The target is a cytoplasmic protein from Brucellaceae: MSSIALNSRNITMISRLLREARKPGDTQDLRTDAARYLARRFQEGTRDEGRLQIALKQFIQKHKAMAKSAGRYDDGGGAVKREK

The starting nanobody, numbered sequentially along its chain, is: EVQLVESGGGLVQPGRSLTLSCAASGFTISDYNVGWYRQAPGKQRELVAAIIDGVKLYADSVKGRFTISRDNAKNSIYLQMNSLRPEDTALYYCAADLDRSNPLLHYWGQGTQVTVSS

Predicted complex (target, then binder):
């Protein structure tokens, strides 16, 4: 089992990739989900910046596609999503 | 104008716990990536915990023992340090905006000393 070290350089790389992937209008939920995804991939052993960037882009594209589909059911009225 | 004030350090025995606090003023801490650094004598400063876009990240040396948190109502961040070891002895600093391209926000306080010794 390889160990994964997080240090200032690795955290800075993660922060930079997330900043570079931001677009105007991105929700905080998307940003947090993307950050969680990227950190998990790094902890799981993906250390190559290029691979991380590709994985992040694909995650965001998929997330936006799913949000677009859900938006047709959510009307955009600001409703709080609750399980009842 | 912009301030980060660390507190909560002290002298403790190995295996004990401490909570460090960092109060921010002059800006809204939730708008920034935040973190805790430490520097032991003769060593380079190192980031030990951070909140990046709401995700908590830890250095391997402290993972499972330290927990970073943020209280937006108090404009503060915290570092809960459990199972302290002599190698955790250092001057601890909080920081906001961990982007190296903006060094004015890299280190903002005087630090708070943590000494772990029997």
């Amino acid at each position: 089992m390889s160990s994964i070290a997080l240090n200032s350089r690795n955290i800075t790389m993660i922060s930079r990739l997330l900043r570079e992937a931001r677009k105007p209008g991105d929700t905080q939920d998307l940003r947090t989900d993307a950050a969680r995804y990227l950190a998990r991939r790094f902890q799981e052993g993906t250390r190559d910046e290029g691979r991380l960037q590709i994985a992040l882009k694909q995650f965001i594209q998929k997330h936006k596609a799913m949000a677009k589909s859900a938006g047709r059911y959510d009307d955009g009225g600001g409703a709080v999503k609750r399980e009842k | 104008e912009v301030q980060l004030v660390e507190s909560g350090g002290g002298l403790v025995q190995p295996g004990r716990s401490l909570t460090l606090s960092c109060a921010a003023s002059g800006f809204t801490i939730s708008d920034y990536n935040v973190g805790w650094y430490r520097q032991a004598p003769g060593k380079q400063r190192e980031l030990v915990a951070a909140i990046i876009d709401g995700v908590k990240l830890y250095a391997d040396s402290v993972k499972g023992r330290f927990t970073i948190s943020r209280d937006n109502a108090k404009n503060s961040i915290y570092l809960q340090m459990n199972s302290l070891r002599p190698e955790d002895t250092a001057l601890y600093y909080c920081a906001a905006d961990l982007d190296r391209s903006n060094p004015l926000l890299h280190y903002w306080g005087q630090g708070t000393q943590v000494t772990v010794s029997s």

Every structure and every effect on binding described here is computed rather than measured.

The first mutant is V55A, in the binder's CDR2, where the valine rests against the target's helical A35 and R36. Predicted affinity rises, and this becomes the current lead. The alanine keeps only target A35, and the pose shifts, bringing framework Y37 onto target S8 and framework L47 onto target L6 and N7. A smaller side chain probably lets the nanobody settle differently against the helix.

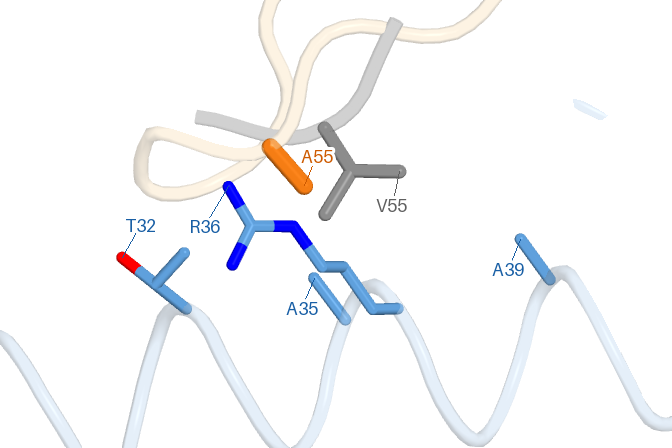
V55A beside target T32, A35, R36 and A39, with the old side chain in gray, the new one in orange and target residues in blue. The close-ups each come from a single predicted structure, whose polar contacts are dashed; some don't hold up in repeat predictions, and the text doesn't count them.

In CDR3, L98V shortens a leucine that lies against target I11 and makes a backbone hydrogen bond to target T12. Predicted binding is essentially unchanged, so the lead stays. The valine only grazes I11 in a shifted pose, which suggests that the leucine's contacts are dispensable.

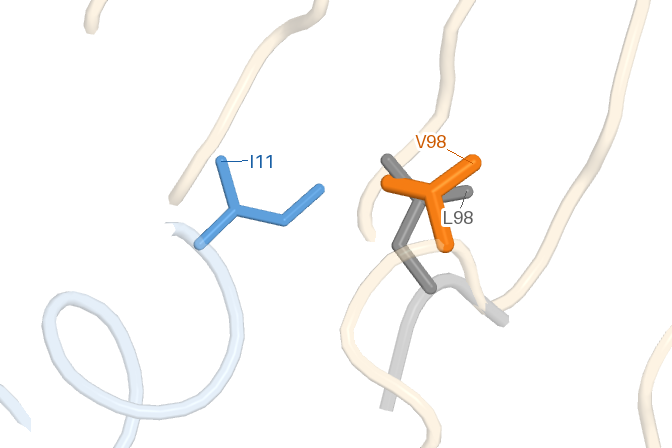
L98V near target I11, with the old binder superposed on the new pose.

D99E+H106L alters CDR3 at an aspartate that touches target S15 and forms a salt bridge with target R19, and at a histidine with no stable contact. The mutant ranks lower and is dropped. Neither new residue holds on to the target. Glutamate keeps the charge, but its extra length may spoil the salt bridge, although the swaps are not separated here.

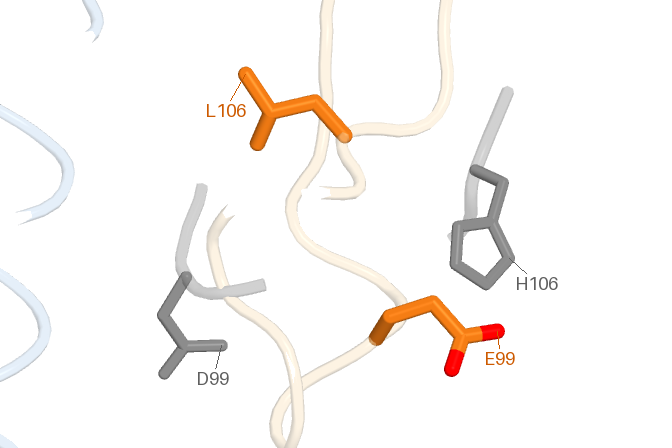
D99E+H106L, with the old binder superposed on the new pose and no target residue near enough to draw.

D53Y+D99E+R100S replaces CDR2's D53, which pairs with target R22, leans on target R31 and makes backbone hydrogen bonds to target Q28 and T32. In CDR3, D99 meets target S15 and R19, while R100 touches target T12. Predicted affinity falls sharply. The tyrosine lies against target S15 and L18, the glutamate only brushes the aspartate's old partners, and the serine makes no lasting contact. Giving up the salt bridges to the target's arginines is a plausible cause.

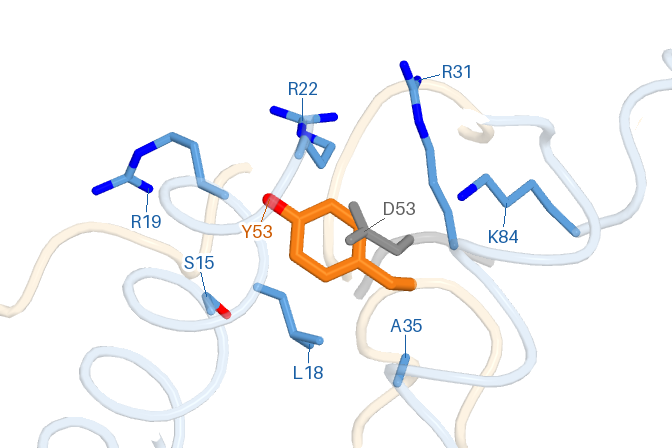
The D53Y swap of D53Y+D99E+R100S, among target S15, L18, R19, R22 and R31.

D53Y+D97I+L105T removes the same aspartate from target R22, along with two CDR3 residues that have no steady partner in the lead. It comes out behind in the prediction. The tyrosine again finds target S15 and L18, the isoleucine skims target I11, and the threonine stays free. In the shifted pose, binder D99 gains a backbone hydrogen bond to target R19, apparently too little to make up for what is lost.

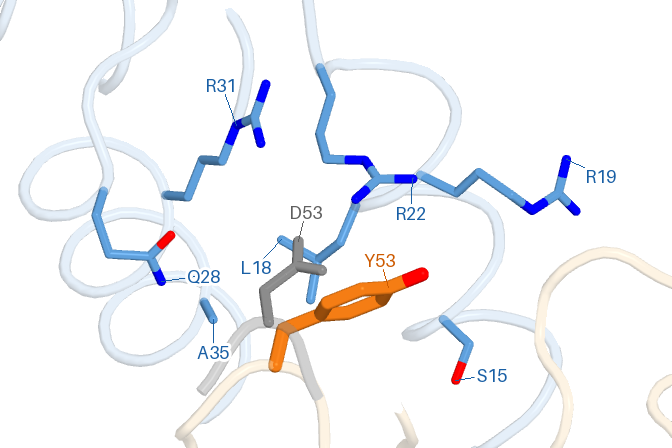
The D53Y swap of D53Y+D97I+L105T, with target S15, L18, R22, Q28 and R31.

With D53L+A55V+N102Y, that salt-bridging aspartate becomes leucine, the alanine on target A35 reverts to valine, and an unengaged CDR3 asparagine becomes tyrosine. The modelled interface deteriorates badly. No reliable pose emerges, so there are no new contacts to interpret. Losing the charge while undoing the helpful V55A may be too much for CDR2.

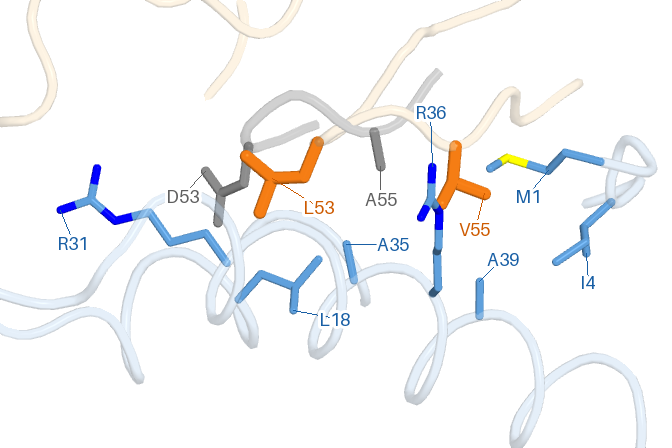
D53L and A55V, with target L18, R31, A35, R36 and A39.

I52L+A55G stays within CDR2, where the isoleucine lightly brushes target I11, S15, L18 and A35, and the alanine sits on A35. Predicted binding is reduced. The leucine settles on target I11, but the glycine hardly reaches target T32, and binder D53 loses its backbone hydrogen bonds to target Q28 and T32 as the pose moves. Glycine may loosen the loop, or the differently branched leucine may displace it.

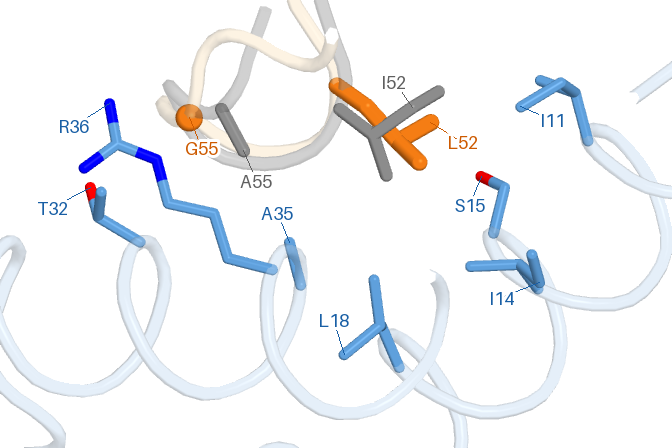
I52L+A55G, with target I11, S15, L18, T32 and A35.

D53Y now appears alone, replacing the aspartate that engages target R22, Q28, R31 and T32. It ranks far lower, and the lead still carries only V55A. The ring contacts target S15 and L18 and hydrogen bonds to target R19, while the shifted binder reaches target Q43 through L57 and K63. In this background, those gains seem a poor exchange for the salt bridge and backbone hydrogen bonds.

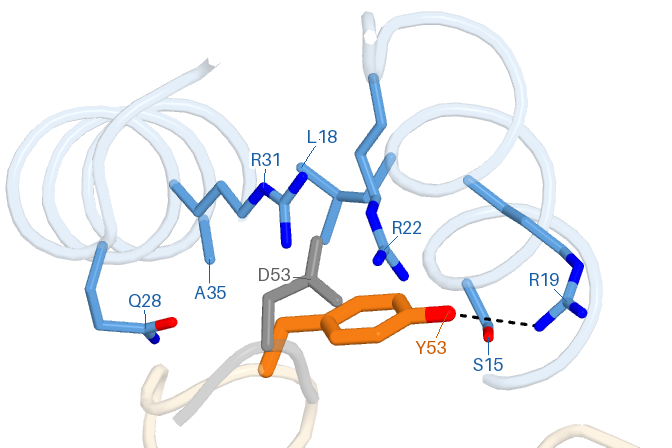
D53Y alone, among target S15, L18, R19, R22, Q28 and R31.

D53Y+L57I+H106L combines that swap with changes to CDR2's L57, which touches target L6 and A39, and to CDR3's unengaged H106. The mutant comes out ahead in the prediction, and all three swaps enter the current lead. This time Y53 keeps the backbone hydrogen bonds to target Q28 and T32, lies against target S15, L18 and R31, and hydrogen bonds to the S15 backbone. Binder I57 holds target A39, and binder L106 covers target S8 and T12. The shifted pose also pairs the backbones of binder L47 and target L6, and gives binder Y58 a backbone hydrogen bond to target Q43. Since D53Y alone is harmful, one or both companions probably help seat the ring without pulling the loop's backbone away.

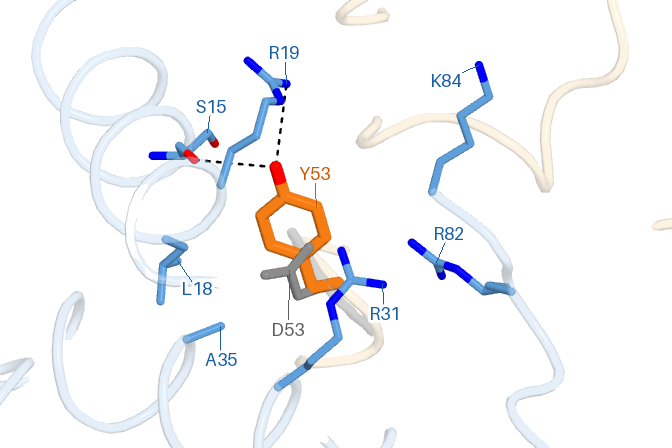
The D53Y swap of D53Y+L57I+H106L, with target S15, L18, R19, R31 and A35.

Y58Q changes the CDR2 tyrosine whose backbone has just reached target Q43. Predicted affinity falls steeply. The glutamine has no stable contact, and the nanobody adopts a different pose. Glutamine could in principle make the same backbone bond, so the ring may matter by supporting the binder's local structure.

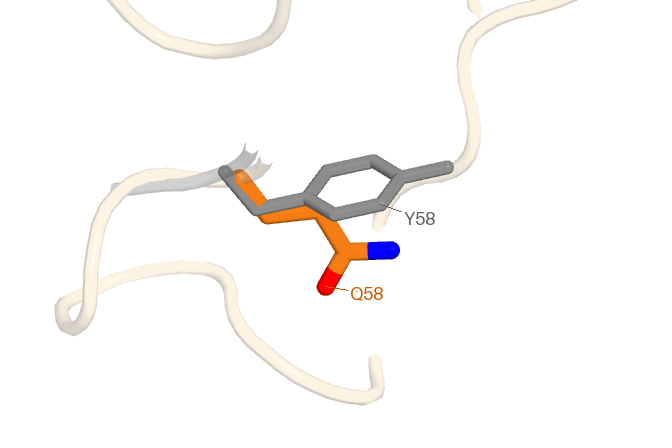
Y58Q, with the old binder superposed on the new pose and no target residue within drawing range.

N33L+L104D+L106Q involves CDR1's N33, which grazes target S15, and two CDR3 leucines: L104 just reaches target T12, and L106 rests on target S8 and T12. Predicted binding is greatly reduced. The new leucine meets target I11 and S15, but the aspartate is unengaged and the glutamine keeps only a faint hold. Binder L47 also loses its backbone pairing with target L6. Making the CDR3 leucines polar is a likely cost, though N33L could contribute too.

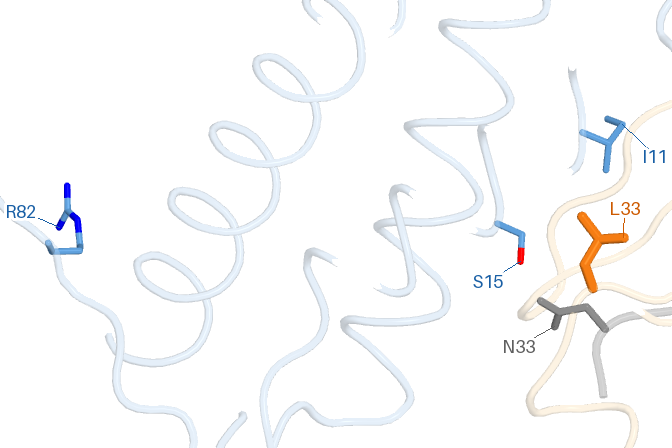
The N33L swap of N33L+L104D+L106Q, beside target I11 and S15.

I52W+G54A enlarges two CDR2 residues, an isoleucine against target A35 and a glycine in glancing contact with target Q28 and T32. This mutant ranks far below the lead and cannot be placed on the target with confidence. The indole may be too large for the space, or the turn may need glycine's backbone freedom.

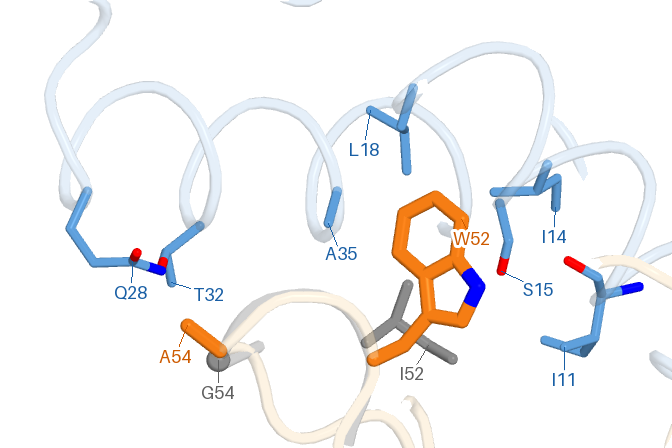
I52W+G54A superposed on the earlier pose, with target I11, I14, L18, Q28, T32 and A35.

D99E+R100S returns to CDR3, where in the current lead D99 has no steady partner and R100 only brushes target R19. The modelled interface improves, and both swaps are carried forward. The glutamate now lightly touches R19, and the serine makes no lasting contact. Such faint contacts explain little, but removing a positive charge near a target arginine may ease repulsion. The same pair accompanied D53Y in an earlier, much poorer mutant, where the tyrosine could account for the loss.

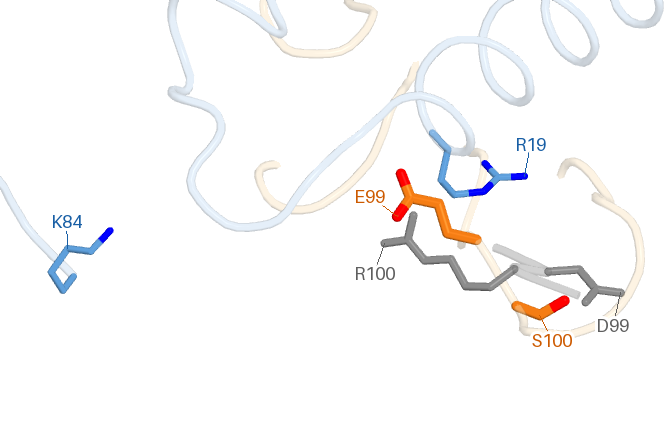
D99E+R100S, with target R19 and K84.

Y53R+A55S+L104V replaces a tyrosine that now lies against target L18, R31 and A35, with backbone hydrogen bonds to target Q28 and T32. It also changes the alanine on target A35 and R36 and a leucine skimming target T12 and R19. Predicted affinity falls a long way, and no dependable pose is found. An arginine at binder position 53 would face an arginine-rich surface, so repulsion is a reasonable guess, without clearing the other swaps.

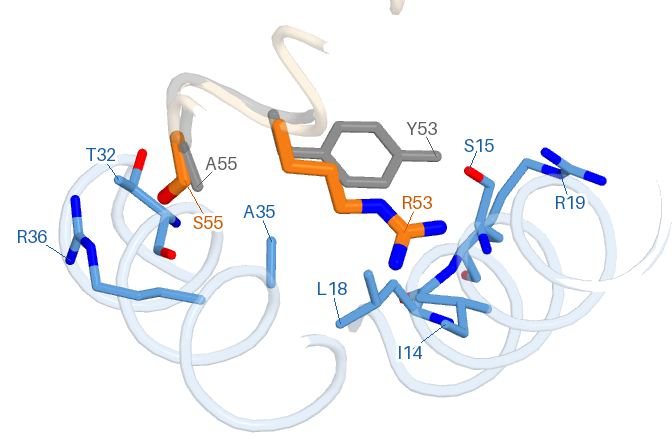
Y53R and A55S superposed on the earlier pose, with target L18, R19, T32, A35 and R36.

Y53M exchanges the same ring, on target L18, R31 and A35, for a flexible hydrophobic chain. It comes out behind in the prediction. Methionine retains those partners and the backbone hydrogen bonds and even adds target R19, although binder A55 slips off target A35. The contacts do not readily explain the loss; perhaps a rigid ring braces this pose better.

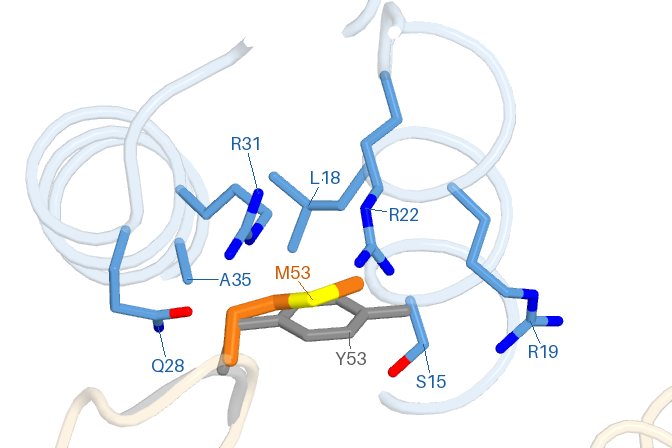
Y53M among target L18, R19, Q28, R31 and A35.

In CDR1, N33S shortens the asparagine that only just meets target S15. The mutant ranks much lower. Serine makes a hydrogen bond to S15, but CDR2 rearranges: binder I52 leaves target A35 for target I11 and I14, and binder Y53 loses target R31 and its backbone bond to target Q28. The new hydrogen bond seems to come at the price of a well-seated neighbouring loop.

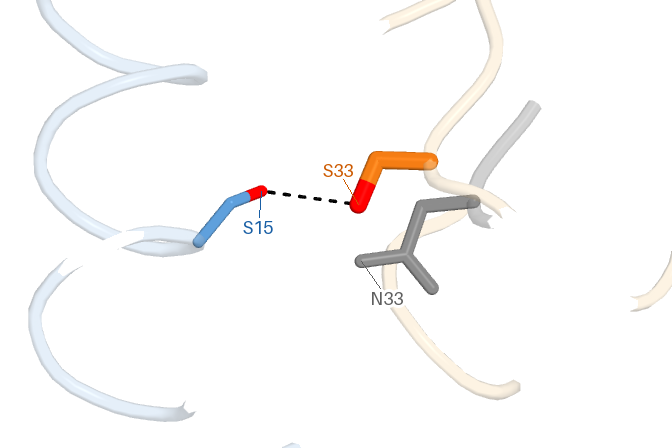
N33S beside target S15.

L104V on its own trims the CDR3 leucine at the fringe of target T12 and R19. Predicted binding is about the same, and the swap is not kept. The valine sits more firmly on T12, and binder E99 gains a salt bridge to target R19, but neither brings a clear benefit. This tolerance points to the CDR2 swaps as the likelier trouble in Y53R+A55S+L104V.

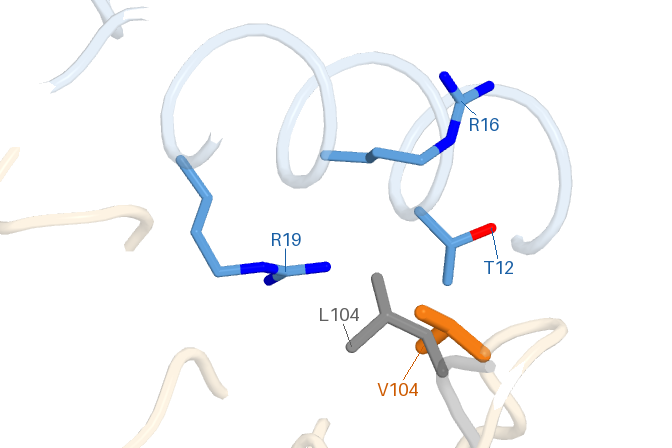
L104V, with target T12, R16 and R19.

D97S removes a CDR3 carboxylate that is in slight contact with target S15. Predicted affinity falls. The serine has no stable partner, while framework Y37 picks up target N7. Direct contacts offer little explanation, but the aspartate forms a salt bridge with target R19 in the starting design, and its charge may still help from a distance.

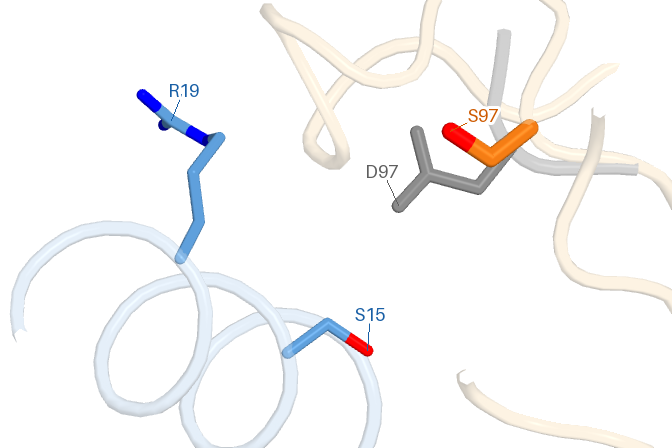
D97S near target S15 and R19.

Y53M+A55Y+I57F changes the CDR2 tyrosine on target L18, R31 and A35, the alanine on target A35 and R36, and the isoleucine on target A39. The modelled interface deteriorates severely, leaving no trustworthy pose. Y53M alone costs less, so the aromatic rings at binder positions 55 and 57 probably add to the damage by crowding the target helix.

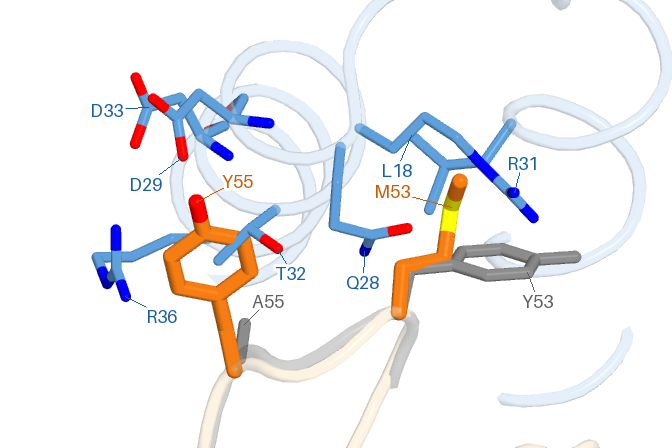
Y53M and A55Y superposed on the earlier pose, with target L18, Q28, R31, T32 and R36.

The best design overall is D53Y+V55A+L57I+D99E+R100S+H106L, which ranks far higher than the start and has a confidently predicted interface. Its sequence is: EVQLVESGGGLVQPGRSLTLSCAASGFTISDYNVGWYRQAPGKQRELVAAIIYGAKIYADSVKGRFTISRDNAKNSIYLQMNSLRPEDTALYYCAADLESSNPLLLYWGQGTQVTVSS

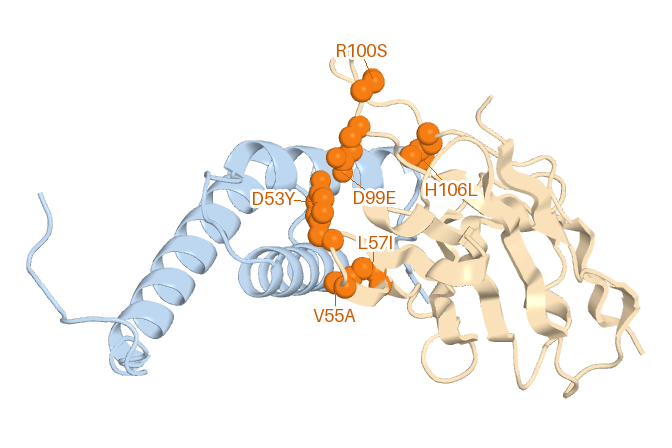
The whole final complex, with the target in pale blue, the binder in pale orange and the side chains that differ from the start as orange spheres.

For this target, the predictions favor a binder whose CDR2 fits closely along the helical surface from target Q28 to Q43. On the binder, that means isoleucine at 52 against target A35, glycine retained at 54, a small alanine at 55 against target A35 and R36, an aliphatic residue at 57 on target A39, and tyrosine at 58 with its backbone bonded to target Q43. Binder position 53 does best when its backbone reaches target Q28 and T32. Aspartate allows this while pairing with target R22. Tyrosine, lying on target L18 and R31, is favored only in the company of L57I and H106L, and there it outranks methionine.

A second patch holds the target's A5 to I11 stretch through framework Y37, E46, L47 and W108, joined by a hydrophobic leucine at CDR3 position 106. Near target R19, the predictions lean toward an acidic CDR3, with D97 kept and E99 alongside a neutral S100, while binder positions 98 and 104 accept valine as well as leucine. They disfavor replacing binder N33 or Y58, even though neither side chain makes much direct contact. On the weaker evidence of combined swaps, they also argue against bulky aromatics at binder positions 52, 55 and 57, a positive charge at 53, and polar replacements for the leucines at 104 and 106.